# Mutating a nanobody against a DUF4926 domain-containing protein

Target, a DUF4926 domain-containing protein from Eubacteriales: MLKLFDTVTLKNDDPETGVKAGTEGTIVDVLGNGKAFTVEFFDEDGNTIEASLYTEYTPAQLQKVETALTLT

Starting nanobody, numbered sequentially along the chain: QVQLQESGGGSVQAGGSLTLSCAASGYTISTRNFGWFRQAPGKENEGVAAIFVIGDRTTYADSVKGRFTISRDNAKDTVYLRMNSLKPEDTAIYYCASFVPRRGARPSWDYWGQGTQVTVSS

The two are predicted to dock like this:
């Protein structure tokens, strides 16, 4: 289940934004109780792909990258 | 080596306010994205607020919107979380986290502080 601030990759090229498959980003908004997401994707230089902030992504378009959280 | 240290936690009555600080050492904060996360006993870690390098963009969990404000002071290498109108449900250990959006690096939260306890009494 995808949550706010999860790290994700895009599964398939998105021709509307130019974001390519495999691009990594951070979920910055959860819409419709998880039916859609806003994701801040970063290019290979680490810059925000601004178009991604104005596009909705579905769970089917995204792959969660598992992040280890160490709690002590 | 990057280190993050949270401070400012404590106990407060419902409706009260606290400001958390996250002091960074070993690098400048102006090139990193920062987030606050929290974990209550028996619950999963959840994202609270984040501030991004580009445009100082801020984002909040719905449960804290309008009550919490994240900010950064690059001159002090410190990120803040101002928490107003606190509720018992906000009781948790709060963690500061960061990552660098750079060439060849994953944009995943890879540096974490030790956590600071916030307790809100009804």
């Amino acid at each position: 289940m995808l949550k706010l601030f999860d790290t994700v990759t895009l599964k398939n090229d998105d021709p509307e934004t130019g974001v390519k498959a495999g691009t990594e980003g951070t979920i910055v908004d959860v819409l419709g109780n998880g039916k859609a997401f806003t994701v801040e994707f970063f290019d290979e230089d680490g810059n925000t792909i601004e178009a991604s902030l104005y596009t909705e992504y579905t769970p089917a378009q995204l792959q969660k990258v598992e992040t280890a959280l160490t709690l002590t | 080596q990057v280190q993050l240290q949270e401070s400012g936690g404590g106990s407060v009555q419902a409706g009260g306010s606290l400001t958390l600080s996250c002091a960074a050492s070993g690098y400048t904060i102006s090139t990193r994205n920062f987030g606050w996360f929290r974990q209550a006993p028996g619950k999963e870690n959840e994202g609270v607020a984040a501030i991004f390098v580009i445009g100082d963009r801020t984002t909040y969990a719905d449960s804290v919107k309008g009550r919490f404000t994240i900010s950064r002071d690059n001159a002090k290498d410190t990120v803040y979380l101002r928490m107003n109108s606190l509720k018992p449900e906000d009781t948790a250990i709060y963690y500061c986290a960061s990552f660098v959006p750079r060439r060849g690096a994953r944009p995943s939260w890879d540096y974490w502080g030790q956590g600071t306890q916030v307790t809100v009494s009804s």

All structures and binding effects here were computed, and would need confirming by experiment.

## R to Y at position 57, R to T at position 106

The binder's R57 (CDR2) formed a salt bridge with target E40 and touched L53, while its R106 (CDR3) paired with target E24. With both replaced, predicted affinity roughly matched the parent's, so the parent stayed. Y57 lay against target V28, and T106 hydrogen-bonded to E24. These contacts, plus a new hydrogen bond from binder N33 to target E40, may have offset the lost salt bridges.

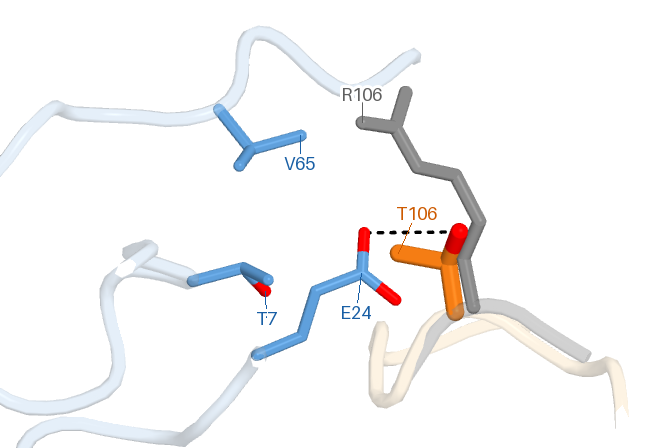
R to T at position 106 near target T7, E24 and V65, with the old side chain gray, the new one orange and target residues blue. Each close-up shows one of several predicted models, with close polar atoms joined by dashes; some don't hold up in repeat predictions, and the text doesn't count them.

## I to A at position 54

The binder's I54 (CDR2) rested on target T48. The alanine mutant was predicted to bind more strongly and became the parent. A54 only grazed target E40 and T48, so the contacts did not explain the gain; perhaps isoleucine had crowded this polar spot.

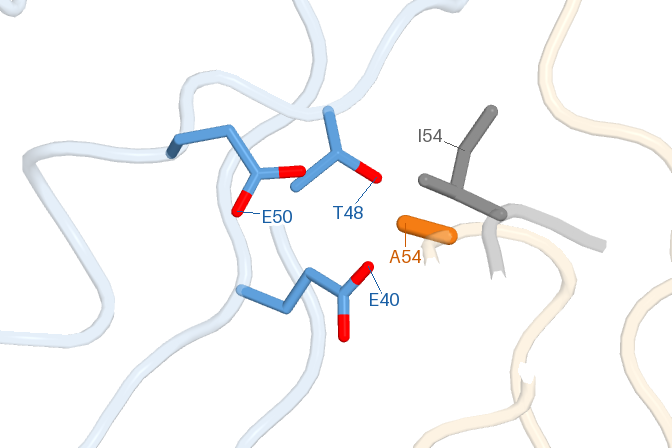
I to A at position 54, with target E40, T48 and E50.

## T to Y at position 59

The binder's T59 (CDR2) touched target F5 and V28 and hydrogen-bonded to the V28 backbone. The computed affinity with tyrosine exceeded the parent's, and the mutation was kept. Y59 held both nonpolar contacts and hydrogen-bonded to target E40 instead. Its ring probably covered the patch more fully.

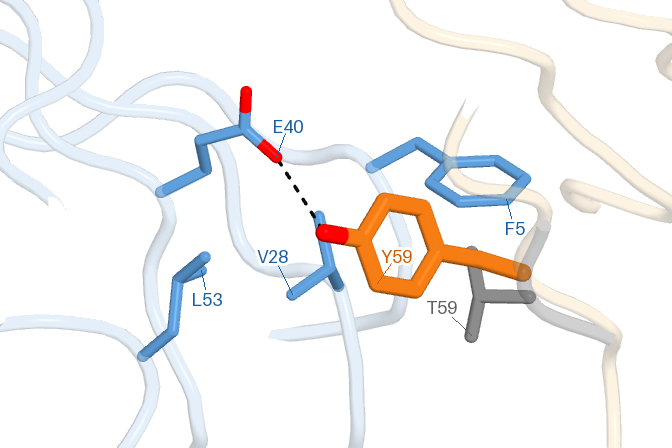
T to Y at position 59, with target F5, V28, E40 and L53.

## Y to T at position 59, R to A at position 103

The binder's Y59 contacted target F5, V28 and E40, and its R103 (CDR3) leaned on target E44. Next to the parent, this mutant was predicted to bind far worse and was dropped. A103 still touched E44, while T59 kept F5 and V28 but lost the E40 bond. Undoing the previous gain likely contributed, though the two effects were not separated.

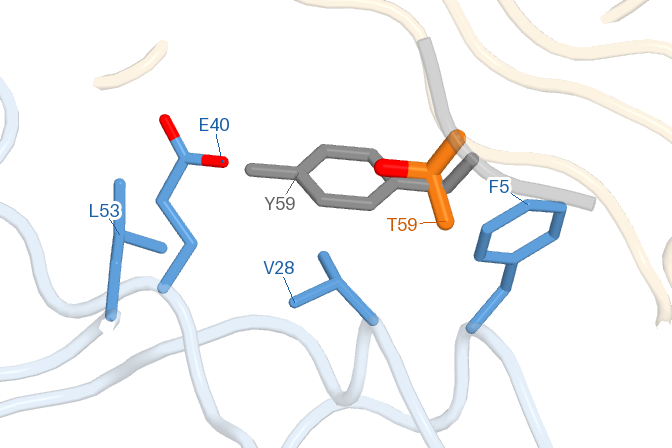
Y to T at position 59, with target F5, V28, E40 and L53.

## W to V at position 109

The binder's W109 (CDR3) lay against target F5 and hydrogen-bonded to its backbone. In predicted binding, valine was a large step backward and was discarded. The mutant could not be placed reliably on the target, plausibly because valine lacked both the broad ring and its NH donor.

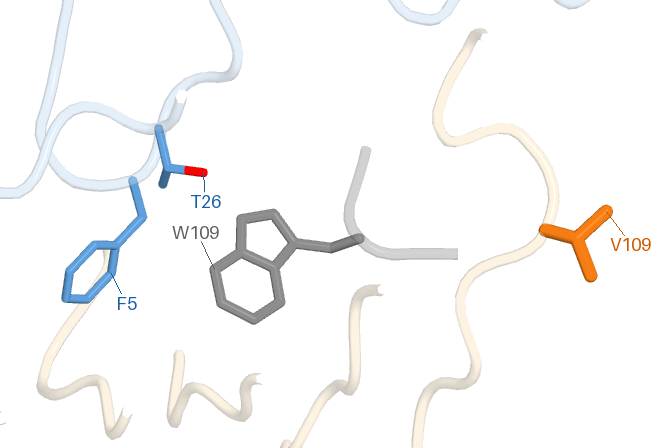
W to V at position 109, overlaid on the parent's pose, with target F5 and T26.

## R to Y at position 57

In this parent, the binder's R57 formed a salt bridge with target E50 and touched L53. With tyrosine as the only change, modelled affinity decreased, so arginine stayed. Y57 kept L53 and hydrogen-bonded to E50, but a neutral hydroxyl was probably a poorer partner for that carboxylate.

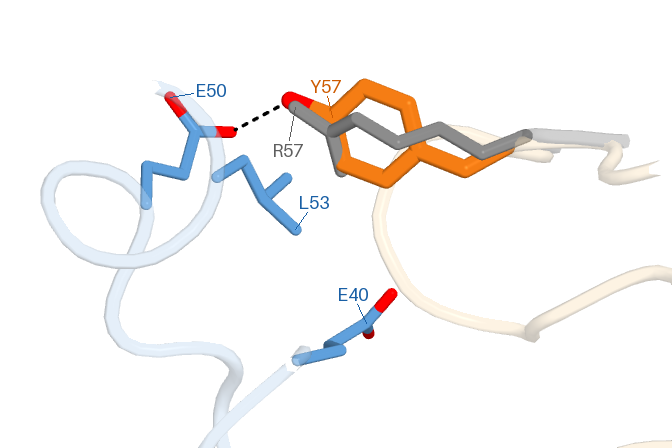
R to Y at position 57, with target E40, E50 and L53.

## A to E at position 50

The binder's A50 (CDR2) sat against target F5. The glutamate mutant was predicted to bind much less strongly than the parent and was rejected. It still touched F5 but brought negative charge near target E40. Repulsion may explain why binder F52 lost target T26 and V28, and binder R57 lost target L53.

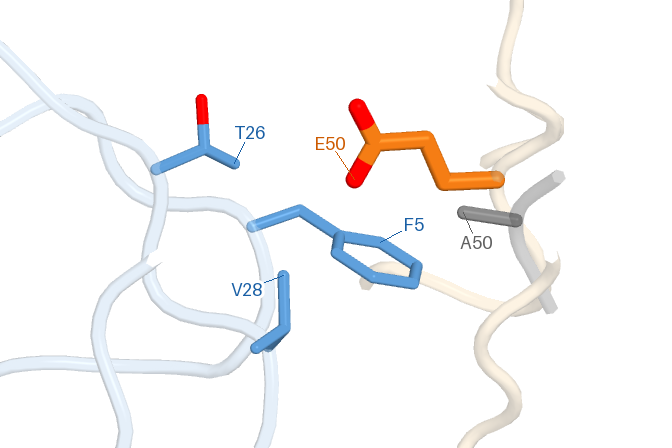
A to E at position 50, with target F5, T26 and V28.

## P to Y at positions 101 and 107

In CDR3, the binder's P101 touched target F42, while its P107 touched target E24 and V65 and made a backbone hydrogen bond to T7. The expected affinity with two tyrosines trailed the parent's badly, and both prolines stayed. No dependable binding pose emerged. Added bulk or lost loop rigidity could have been responsible, at either position.

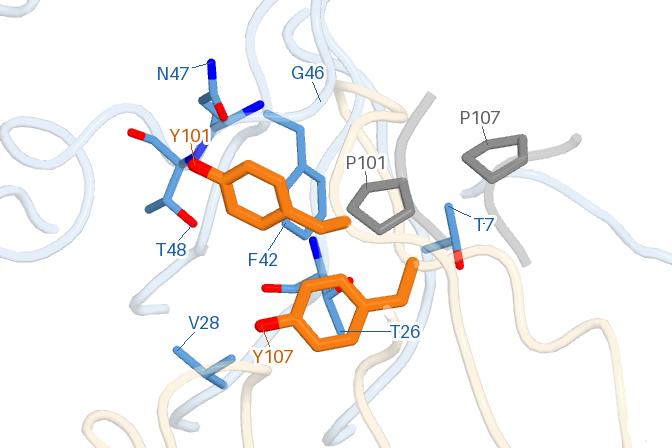
P to Y at positions 101 and 107, overlaid on the parent's pose, with target T7, T26, V28, F42, G46, N47 and T48.

## Y to V at position 59

The binder's Y59 covered target F5 and V28 and hydrogen-bonded to E40. Next to the parent, the valine mutant was predicted to bind worse and was set aside. V59 kept the nonpolar contacts but not the hydrogen bond, and binder R57 lost its salt bridge to target E50. New CDR3 contacts with target T7, E44 and G46 apparently did not compensate.

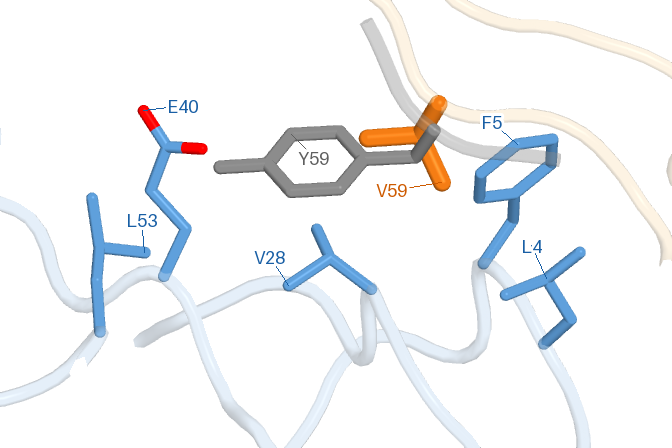
Y to V at position 59, with target L4, F5, V28, E40 and L53.

## F to M at position 99

The binder's F99 (CDR3) met target F42. In computed binding, methionine was a step backward, so F99 remained. M99 touched target T26 instead, suggesting that a flexible chain was a poor substitute for contact between two aromatic rings.

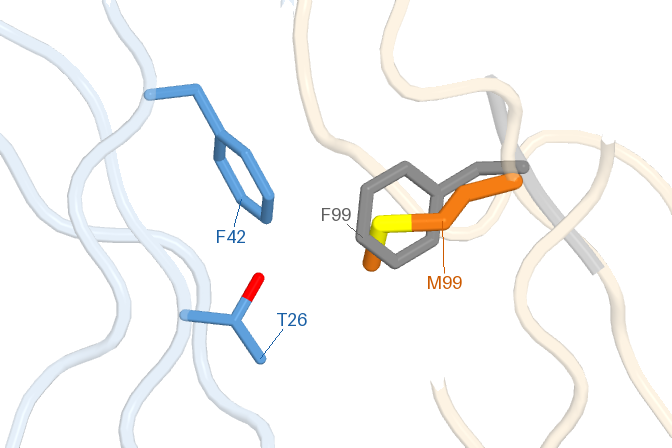
F to M at position 99, with target T26 and F42.

## R to G at position 103

The binder's R103 leaned on target E44. With glycine, predicted affinity about matched the parent's, and the mutation was not adopted. G103 made no lasting contact, while binder S108 picked up target T7. The arginine seemed to contribute little in this parent.

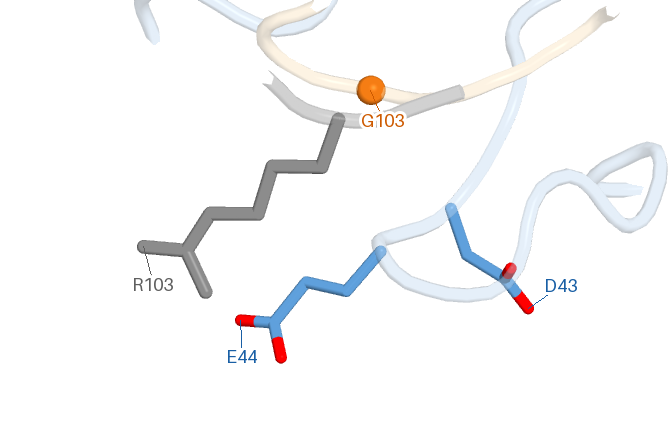
R to G at position 103, with target D43 and E44.

## F to L at position 52, V to R at position 53

In CDR2, the binder's F52 touched target T26, V28, E40 and F42, while its V53 had no persistent partner. The double mutant was predicted to bind more strongly and became the parent. L52 kept V28 and E40, and R53 hydrogen-bonded to the backbone of target G46.

Binder N33 and R57 gained hydrogen bonds to target E40 and Y54, respectively, and binder A54 settled on target T48. Binder Y59 lost target F5 and E40, and binder R103 left target E44. A smaller residue at 52 may have let the loop reseat, and arginine may have suited the acidic surroundings, but neither mutation was tested alone.

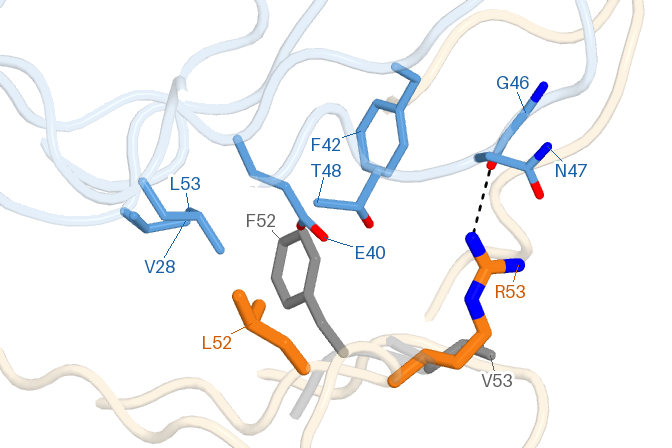
F to L at position 52 and V to R at position 53, with target V28, E40, F42, G46, N47, T48 and L53.

## A to I at position 54, Y to N at position 59

The binder's A54 touched target T48, and its Y59 now rested on target V28 and D29. The modelled affinity of this pair fell far short of the parent's, and neither was kept. I54 touched T48 and E50, while N59 kept tyrosine's partners and hydrogen-bonded to the V28 backbone. However, binder R57 lost its bonds to target E50 and Y54, and binder L52 lost target E40. Crowding at 54, the missing ring at 59, or both may have unsettled CDR2.

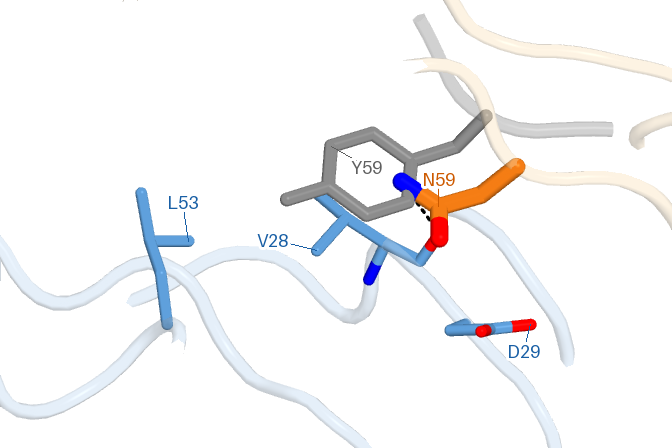
Y to N at position 59, with target V28, D29 and L53.

## R to H at position 103

The binder's R103 now held target D45 through a salt bridge and a backbone-to-backbone hydrogen bond. Next to the parent, the histidine mutant was predicted to bind worse and was dropped. H103 touched target E44 and D45 and bonded to the E44 backbone, but made no salt bridge, likely because histidine is shorter and mostly uncharged. Binder framework residues Y95 and W112 also lost target L71 and L69, respectively.

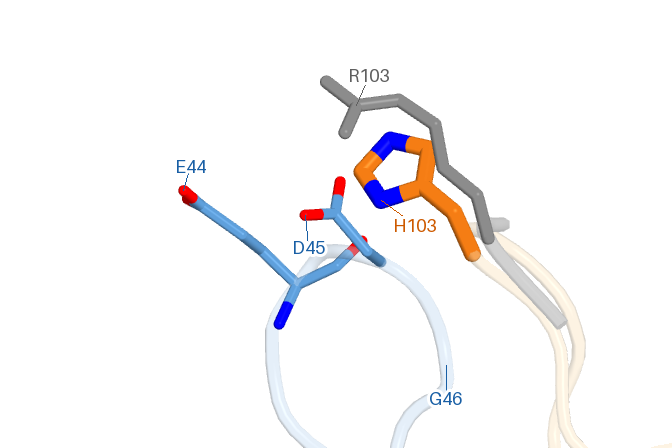
R to H at position 103, with target E44, D45 and G46.

## Y to V at position 59, alongside L52 and R53

The binder's Y59 lay on target V28 and D29. In predicted binding, valine was a major step backward, so tyrosine stayed. V59 touched only target F5, and binder L52 lost target E40. Since Y59 had no E40 hydrogen bond in this parent, its value probably lay largely in the ring's size and shape.

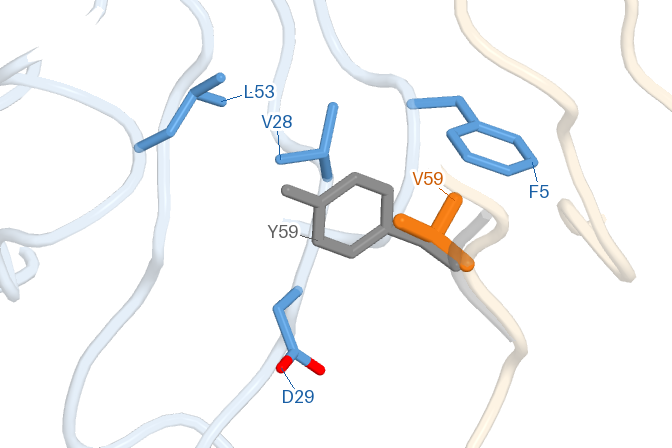
Y to V at position 59, with target F5, V28, D29 and L53.

## R to T at position 106, P to S at position 107

The binder's R106 formed a salt bridge with target E24 and touched T7 and V65. Its P107 nestled against target T7, E24, G25 and F42, with backbone hydrogen bonds to T7 and T26. With both replaced, computed affinity decreased sharply, and the parent stayed.

T106 hardly reached E24. S107 bonded through its backbone to T7 and E24 but stayed snug only against G25, and binder R103 lost its bonds to target D45. Losing proline's fit may have mattered, as may losing arginine's charge, though T106 had been tolerated in the first mutant.

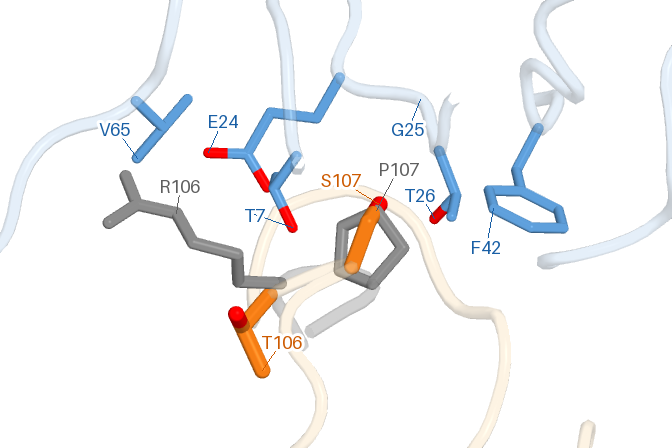
R to T at position 106 and P to S at position 107, with target T7, E24, G25, T26, F42 and V65.

## R to Y at position 57, F to S at position 99

The binder's R57 engaged target E50, L53 and Y54, and its F99 met target F42. This mutant was predicted to bind much less strongly than the parent and was rejected. Y57 kept L53 and Y54 but lost the E50 salt bridge, S99 found no stable partner, and binder P107 lost its bond to target T26. Earlier single mutations at each position had lowered predicted affinity, so both may have contributed.

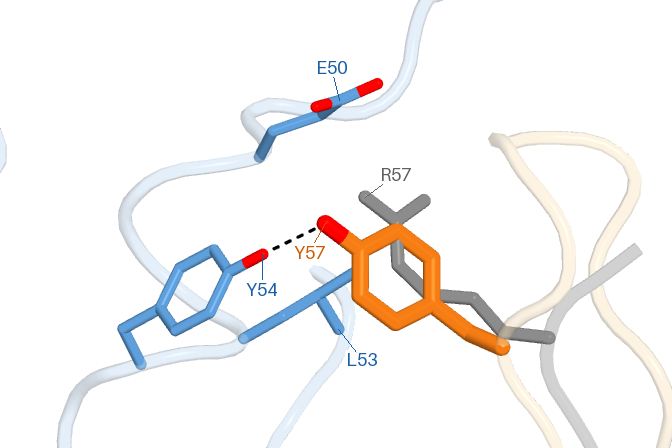
R to Y at position 57, with target E50, L53 and Y54.

## The final design

The best design carried F to L at position 52, V to R at position 53, I to A at position 54 and T to Y at position 59. It was predicted to bind far better than the start, with moderate confidence in the modelled interface.

Final sequence: QVQLQESGGGSVQAGGSLTLSCAASGYTISTRNFGWFRQAPGKENEGVAAILRAGDRTYYADSVKGRFTISRDNAKDTVYLRMNSLKPEDTAIYYCASFVPRRGARPSWDYWGQGTQVTVSS

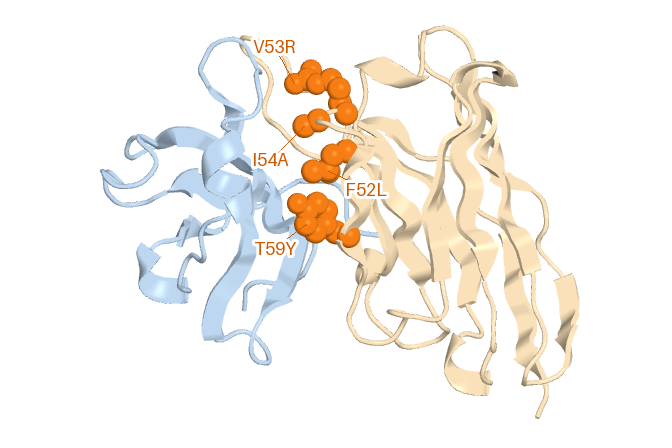
The final complex, with the target pale blue, the binder pale orange and side chains that differ from the start as orange spheres.

## What this target wants

The predictions favored aromatic cover for the target's exposed nonpolar residues: binder W109 on F5, binder F99 on F42 and binder Y59 on V28. They favored small side chains at binder position 50, against target F5, and at 54, beside target T48. Binder L52 and R53 were supported only as a pair.

Around that core, the models favored arginine facing acidic residues, most clearly binder R57 at target E50. Binder R103 seemed to matter once it paired with target D45, whereas the case for binder R106 at target E24 was less clear. The prolines at binder positions 101 and 107 looked worth keeping, although neither was mutated alone.

The predictions argued against shrinking the key aromatics, restoring isoleucine at binder position 54, or placing a negative charge at binder position 50 near target E40.